# Fitting a minibinder to ribosomal protein bL9

We start with a helical minibinder of 65 residues, modelled with its first two helices against large ribosomal subunit protein bL9 from Actinomycetota. Every structure and every effect on binding here is a computed prediction, not a measurement.

Here is the target: MKVILRSDVNGVGKRGDVCDVADGYARNYLMPKGLAMKATAGAGSQAMAMRRSRDAKDATARAAATAIASKLVPTRISIAVRAGAEGKLFGSVTTTDIVEAVEAQTGIELDRRQLHLTEPIRTVGEHSVAARLHPEVEFPISLDIVAQ

And here is the starting binder: SGDGMSEAEFRRRARIFMRLLRAPAADGAPRDALERFYRMYRSKLRSPRRRRELERLFEEVLAAQ

The two are predicted to dock like this:
Amino acid sequence: MKVILRSDVNGVGKRGDVCDVADGYARNYLMPKGLAMKATAGAGSQAMAMRRSRDAKDATARAAATAIASKLVPTRISIAVRAGAEGKLFGSVTTTDIVEAVEAQTGIELDRRQLHLTEPIRTVGEHSVAARLHPEVEFPISLDIVAQ
Amino acid sequence: SGDGMSEAEFRRRARIFMRLLRAPAADGAPRDALERFYRMYRSKLRSPRRRRELERLFEEVLAAQ
């Protein structure tokens, strides 16, 4: 059965895609859940409108993410922490700490889920954290971890 | 290619990469930060052709600094 997806469905496709799926899967899961609709003669115009809306929304999100990145890439974010011997922190700097520091110093509100640390930050000095604000907009934020 | 990235998506990312590296700053971005950004983006590419193109773009940014 051919269906038009109303939402992104993992392993099937994205909103606005025309997919050929098993009849039972369409009738018993996708359509009852509002995730797809039957691909009828009139549905082609609705599919095009959904794809256009999806693409416009994605382009808008990408532009907003790029604007934020253009402000953050050249910026060094300072985080003052308590440190013990030889510049070792008593704990670690978390993504929550970074989000708070970015907002305090730049006014930019990030979500901690947009940040990815490969390893915990446990020393003073220069560090970075990966930020992914959009699938196509990923960049490092430069951090300066200083002893308080 | 093995990247899972369309050619259109690669070109969009490359334009964004160049725009971000060339963003105005009082003293320019530190070289270590630029190199870190380059390595992060390069790690997303498996195609030797795309890696070579990215390296060329990065060298252009460094030369203009």

On the binder's first helix, I16 and L20 lie along a target helix running through R62, A69, S70 and V73, while E9, R12 and R13 gather around the target's E136. On the second helix, F37 and M40 cover a target strand carrying E138, F139 and P140, and K44 forms a salt bridge with E138. This design is our current lead, and each round makes replacements in whichever binder leads at the time.

## Round 1: R13L and F37Y

For the R13L and F37Y variant, the predicted strength of binding shrinks sharply. In the current lead, R13 hydrogen bonds to the backbone of target P135, and F37 rests against target V73, F139 and P140. Leucine cannot make that bond, and tyrosine brings a hydroxyl to a greasy patch. Either could matter, but the variant has no reliable pose to inspect.

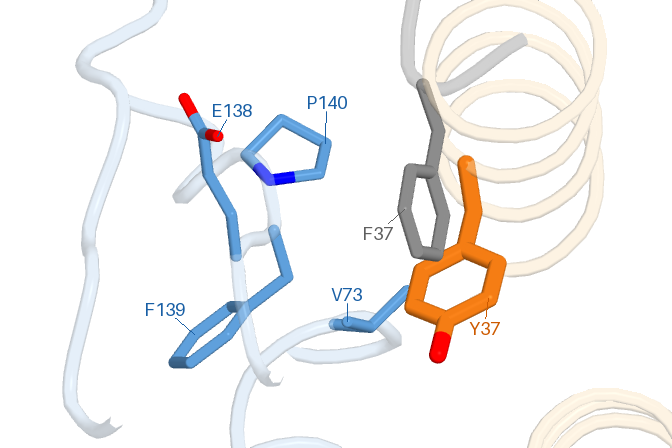
F37Y beside target V73, E138, F139 and P140, with the old side chain gray, the new one orange and target residues blue. These views use one predicted model apiece and draw its polar contacts as dashes; only those that persist from model to model count as bonds in the text.

## Round 2: R13L and M40F

Pairing R13L with M40F is predicted to be highly unfavorable for binding. The arginine beside target P135 and E136 goes again, and a rigid ring replaces the flexible methionine on the target strand. This binder cannot be placed with confidence, and the round alone does not separate the two replacements.

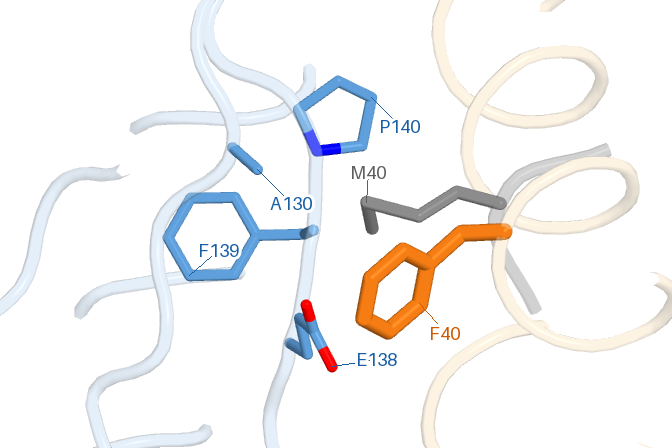
M40F, laid onto the earlier design's pose, with target A130, E138, F139 and P140.

## Round 3: M40V

M40V appears very detrimental to modelled binding. Methionine stretches from the second helix across target E138, F139 and P140. Valine is shorter, branches close to the backbone and is less comfortable in a helix. No dependable pose emerges, but a reasonable inference is that this position needs reach.

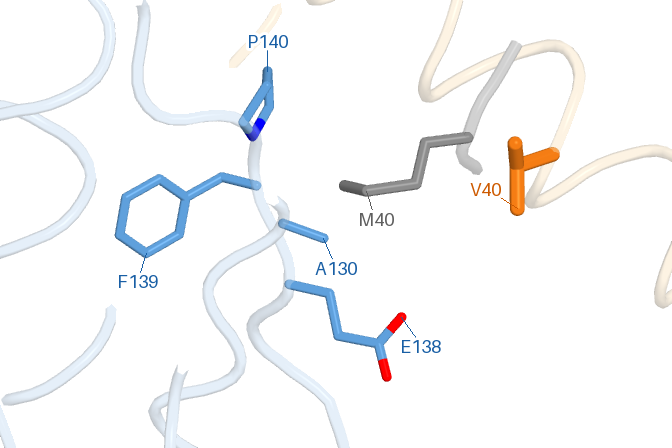
M40V next to target A130, E138, F139 and P140.

## Round 4: R13Y

The sequence containing R13Y is expected to bind the target far more loosely. A neutral ring replaces the arginine that meets target P135 and E136, and the binder's placement becomes uncertain. The starting design may tolerate a bulky, largely hydrophobic group poorly beside this acidic loop.

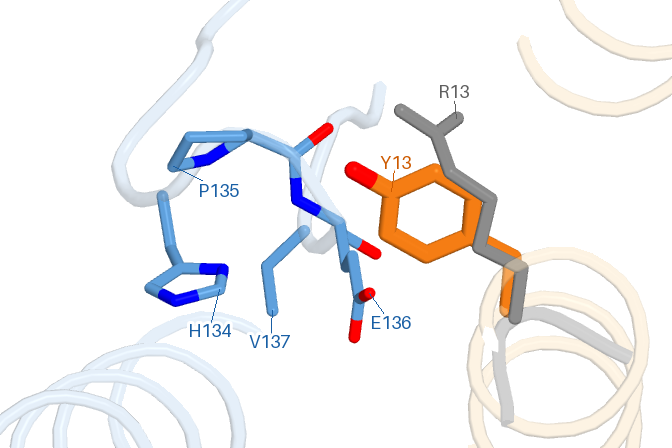
R13Y, laid onto the earlier design's pose, with target H134, P135, E136 and V137.

## Round 5: E9Q and I16S

With E9Q and I16S, the computed strength of binding falls steeply. Glutamine removes a negative charge close to target E136, which should ease repulsion, while serine gives up the hydrocarbon that I16 lays against target R62. A polar group may suit position 16 poorly, though with paired changes and no trustworthy pose, we cannot assign the loss.

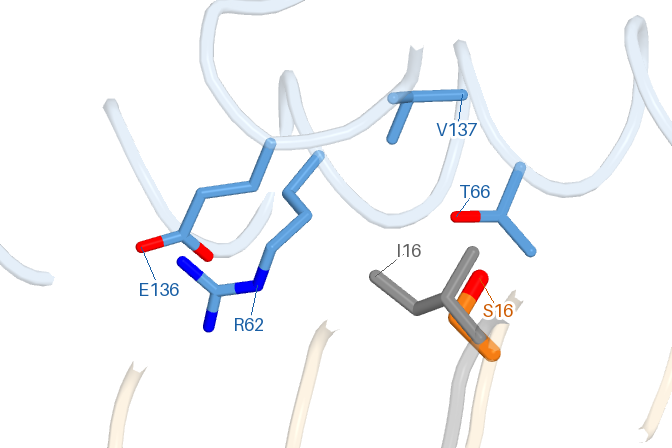
I16S, laid onto the earlier design's pose, with target R62, T66, E136 and V137.

## Round 6: M40F

M40F alone is predicted to be highly favorable for binding, and it gives us a new current lead. Phenylalanine keeps methionine's contacts with target E138, F139 and P140 and also reaches A130, so the broad ring probably covers this surface more fully.

Elsewhere, binder L20 gains target T66, binder P24 gains target S70, and binder R19 comes near the like charge of target R62. Binder E9 leaves target E136, and R13 loses its backbone hydrogen bond. We can now trace the loss in round 2 to R13L, although that bond, dispensable here, does not explain it.

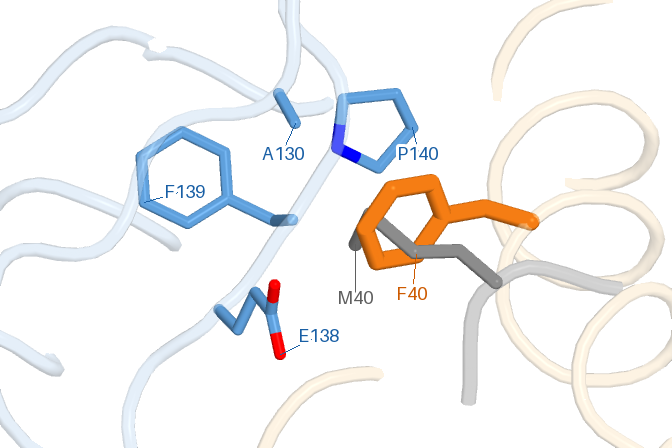
M40F with target A130, E138, F139 and P140.

## Round 7: I16A and P24M

The combination of I16A and P24M appears beneficial to modelled binding, and both join F40 in the current lead. Position 16, which by now lies against target E136, keeps that contact as alanine. Position 24 touches target S70 and V73 before and after. Binder R36 gains a hydrogen bond to the backbone of target V73, while binder A29 and F37 ease away from target P74 and V73, respectively.

Alanine and methionine both suit helices, whereas proline lacks a backbone hydrogen bond donor. The first helix may therefore be better formed, but neither replacement can take the credit alone.

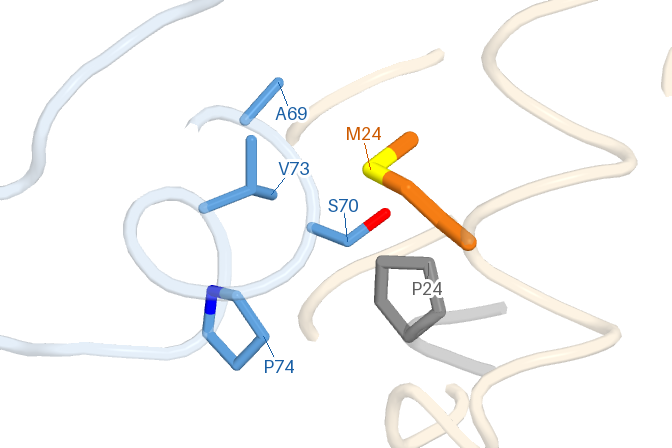
P24M alongside target A69, S70, V73 and P74.

## Round 8: A16N and A29F

The sequence containing A16N and A29F is predicted to bind much more loosely. In the current lead, A16 sits against target E136, and A29, in a loop, only grazes target P74. Asparagine may weaken the helix, or phenylalanine may crowd the loop. The modelled complex is too uncertain to tell us which.

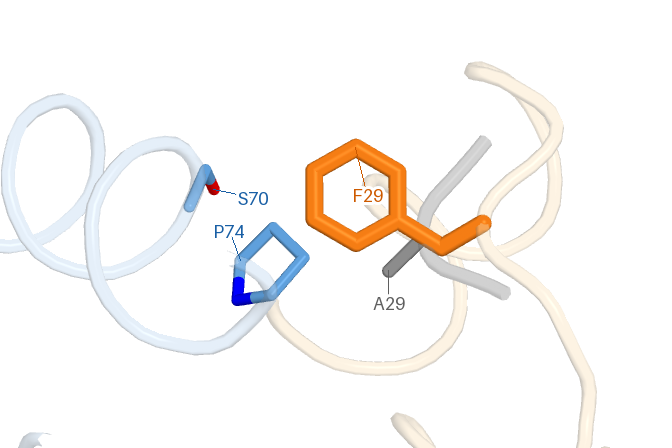
A29F near target S70 and P74.

## Round 9: L20A and A33M

For the L20A and A33M variant, the expected strength of binding drops a long way. L20 spans target T66, A69 and V137, linking the target's helix and strand, whereas alanine touches only S70. At position 33, methionine keeps target P74 but loses V73, and binder Y41 comes away from target E138. Losing leucine's hydrophobic bridge is a plausible cause, though the larger residue at 33 may contribute.

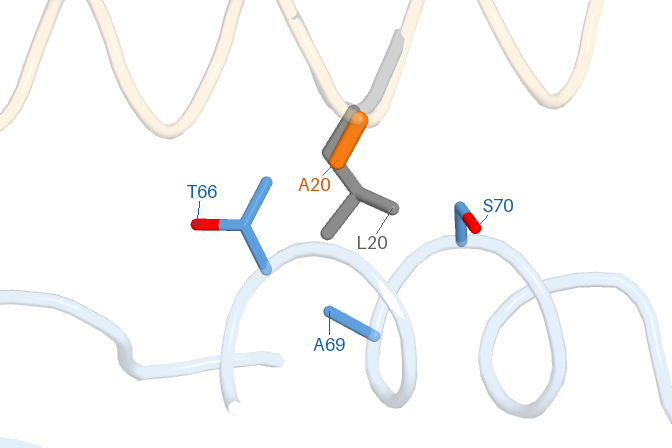
L20A, with the old binder laid onto the new pose, beside target T66, A69 and S70.

## Round 10: M24T and F40L

M24T with F40L is computed to be unfavorable for binding. Threonine still meets target S70 and V73, and leucine meets the same strand residues as phenylalanine. However, binder R36 loses its bond to target V73 and binder A33 leaves target P74, even as F37 picks up target V73 and P140. The smaller side chains may fit less snugly despite keeping their neighbors.

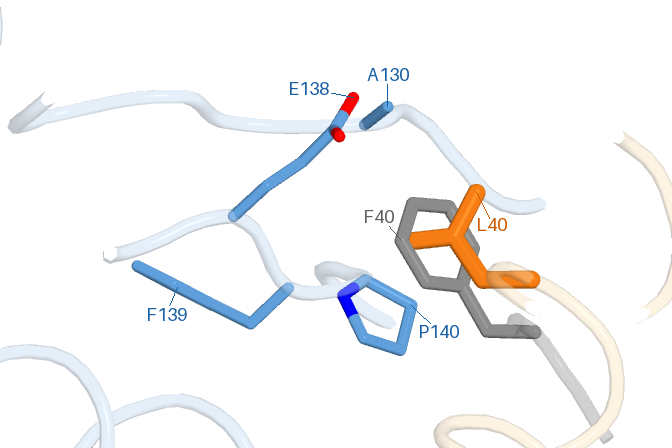
F40L against target A130, E138, F139 and P140.

## Round 11: E55R

E55R appears largely inconsequential for predicted binding, so the current lead stays. Binder F37 gains a contact with target V73, but position 55, on the third helix, has no lasting contact with the target as either residue. That probably explains why a full charge reversal matters so little.

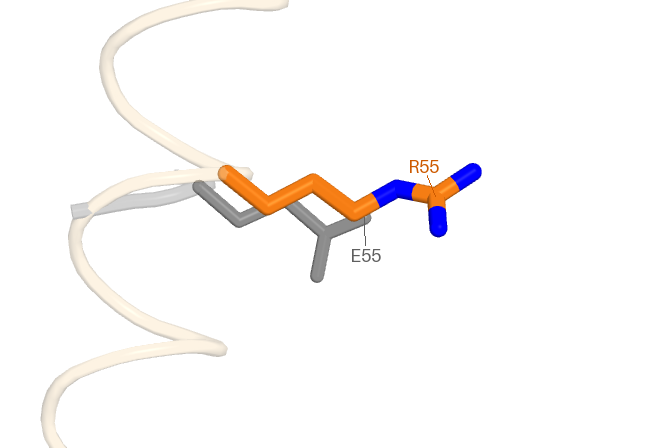
E55R, with no target residue close enough to draw.

## Round 12: R19M and L20M

The sequence containing R19M and L20M is modelled as binding far more loosely. R19 lies against target R62, despite their like charges, and forms a salt bridge with target E136. Methionine there holds on to neither. M20 retains leucine's contacts with target T66, A69 and V137. Binder Y41 loses target E138, and new contacts from binder R12, M24 and A29 do not compensate. The missing salt bridge is the likelier cause, though it is not tested separately.

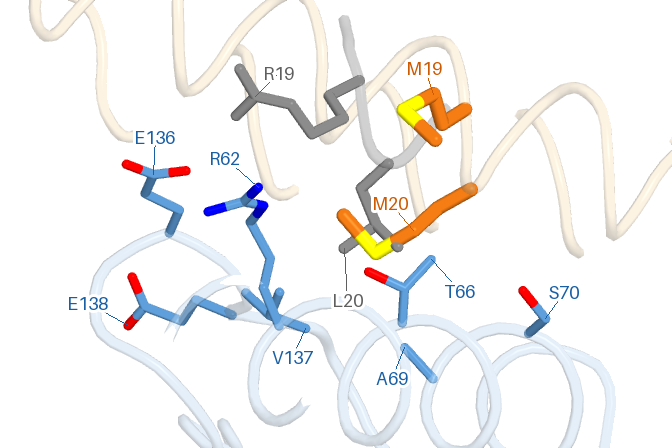
R19M and L20M among target R62, T66, A69, E136 and V137.

## Round 13: E60R

For the E60R variant, the predicted strength of binding persists at about the same level, and we keep the current lead. Neither glutamate nor arginine at this third-helix position engages the target steadily, so the charge seems too remote to matter.

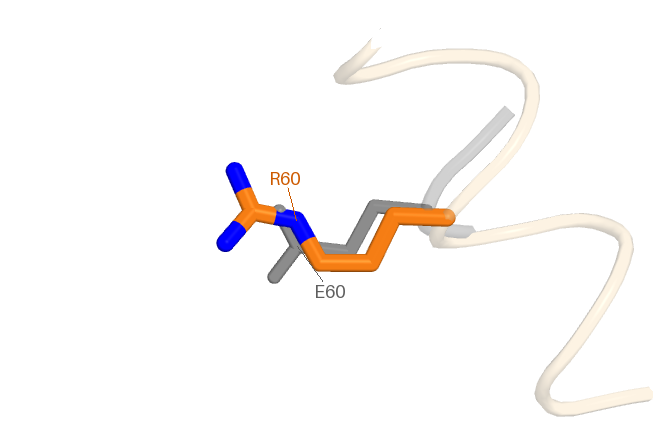
E60R, with no target residue near enough to appear.

## Round 14: M24P and F40L

Combining M24P with F40L is predicted to be strongly unfavorable for binding. Proline returns to the site facing target S70 and V73, the ring over the target strand goes, and no convincing pose remains. This variant differs from round 10's only at position 24 and fares worse, which fits the idea that proline disturbs the first helix.

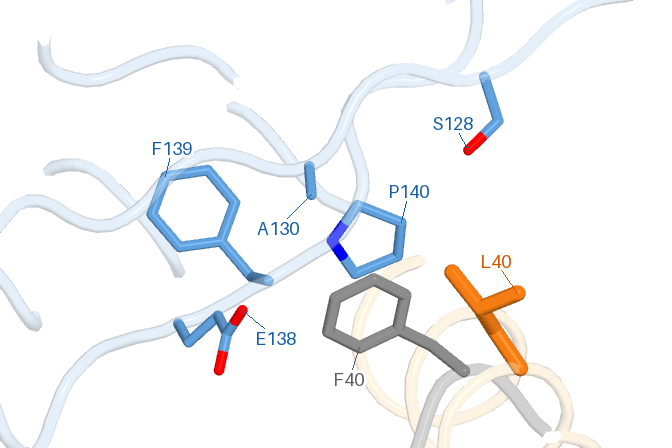
F40L, laid onto the earlier design's pose, with target S128, A130, E138, F139 and P140.

## Round 15: F40W

F40W appears detrimental to computed binding. Tryptophan covers target A130, E138, F139 and P140 just as phenylalanine does, and binder F37 gains P140. But binder R36 loses its hydrogen bond to target S142, and binder Y41 loses both its packing and its backbone hydrogen bond at target E138. The larger ring may push its neighbors out of position.

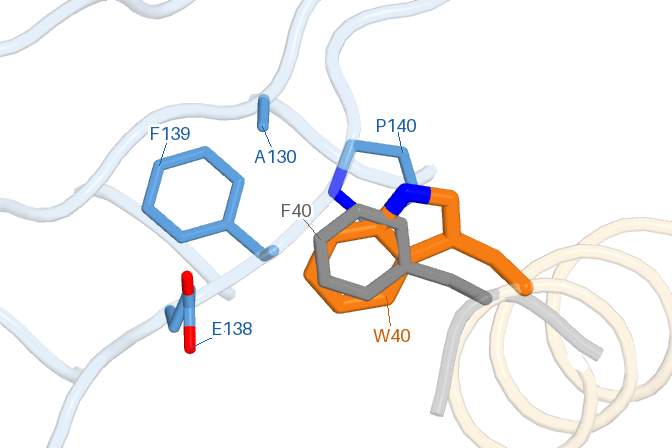
F40W over target A130, E138, F139 and P140.

## Round 16: L20N and A33F

The sequence containing L20N and A33F is expected to hold the target much more loosely. Asparagine puts a polar amide where leucine meets target T66, A69 and V137, and phenylalanine adds bulk where alanine fits against target V73 and P74. The pose is unresolved, but as in round 9, we have both removed leucine and enlarged position 33.

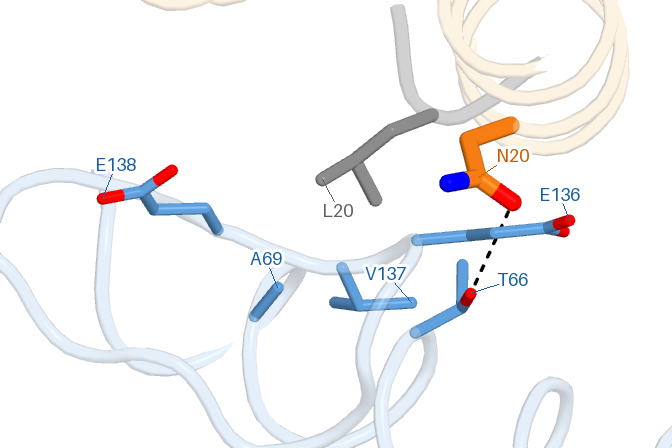
L20N with target T66, A69, E136, V137 and E138.

## Round 17: R13H

With R13H, the modelled strength of binding holds roughly steady, and the current lead is unchanged. R13 now only brushes target E138, and histidine makes no sustained contact, while binder F37 gains target V73. Position 13 was sensitive in the starting design, but it seems to matter less in this shifted interface, or histidine may simply be a gentler replacement.

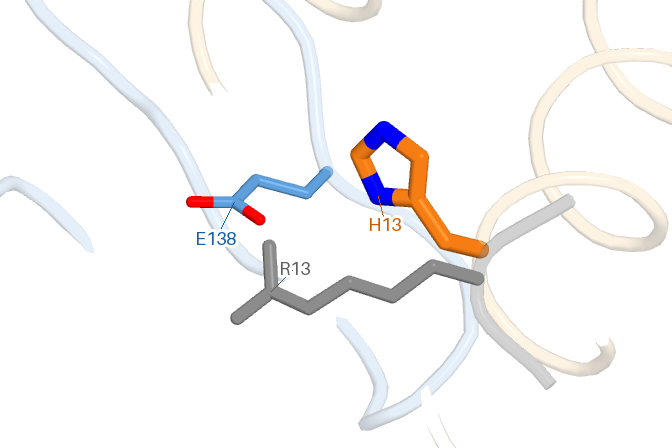
R13H near target E138.

## Round 18: R36D and F40I

R36D together with F40I is very unfavorable for predicted binding. R36 hydrogen bonds to target S142 and the backbone of V73, whereas the short, acidic aspartate finds no stable partner. The binder adopts a different pose, with I40 on target V73 and P74, away from the strand that F40 covers. Changing both anchors probably costs the second helix its alignment.

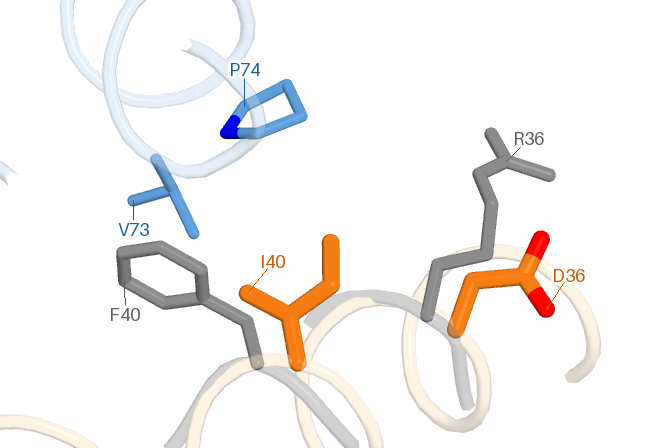
R36D and F40I, with the old binder laid onto the new pose, beside target V73 and P74.

## Round 19: A16T and M24P

The pair A16T and M24P appears severely detrimental to modelled binding. Threonine only skims target E136, where alanine sits closely, while proline keeps target S70 and V73. Between them, binder R19 loses target R62 and its salt bridge to E136, and L20 loses target A69. Gains elsewhere, including a salt bridge from binder D32 to target R76, fall short. Both new residues are poorer helix formers, so the first helix may sit differently.

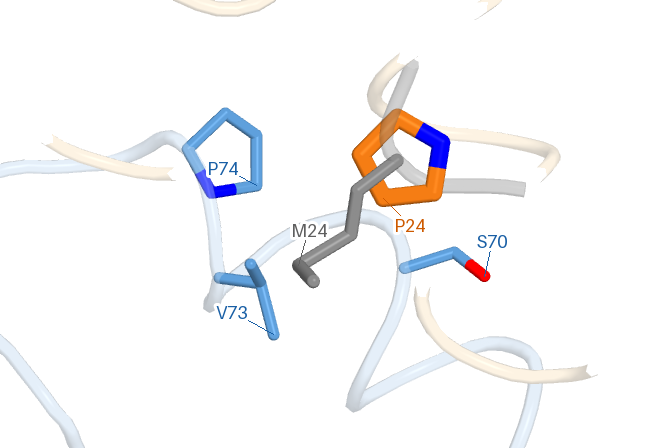
M24P, with the old binder laid onto the new pose, beside target S70, V73 and P74.

## The design with I16A, P24M and M40F

The best design overall is the one from round 7. It carries I16A, P24M and M40F, and it is predicted to bind far better than the start.

Here is its sequence: SGDGMSEAEFRRRARAFMRLLRAMAADGAPRDALERFYRFYRSKLRSPRRRRELERLFEEVLAAQ

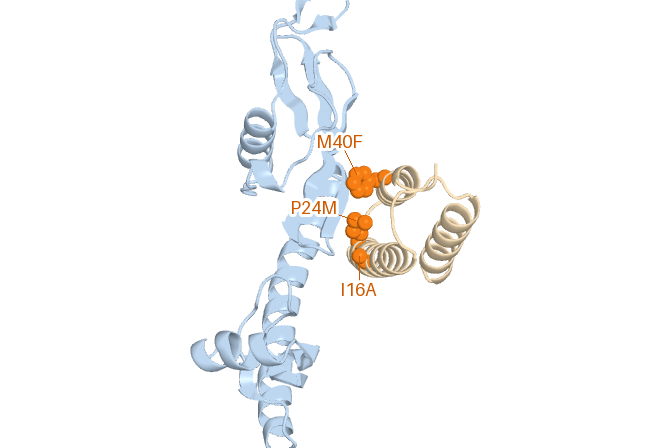
The whole complex, with the target pale blue, the binder pale orange and the side chains from I16A, P24M and M40F as orange spheres.

So what does this target want? On the binder's second helix, the predictions favor phenylalanine at 40, covering target A130, E138, F139 and P140. This is our clearest lesson, because methionine, valine and tryptophan each do worse. Polar contacts surround that ring: binder R36 reaches target V73 and S142, and binder Y41 and K44 reach target E138, though those last two are untested.

On the first helix, the predictions favor a hydrophobic leucine at 20, between target T66, A69 and V137, and an arginine at 19 to pair with target E136. They also favor good helix formers, alanine at 16 and methionine at 24. These preferences come from paired replacements, so they are less certain.

The predictions argue against proline at 24 and, more tentatively, against polar residues at 16 or 20, bulk at 33 and an acid at 36. Leucine and tyrosine at 13 are also disfavored where tried, and reversing charges on the third helix offers little. The favored binder has two well-formed helices, with closely fitted hydrophobic side chains in the middle and polar partners around the edge.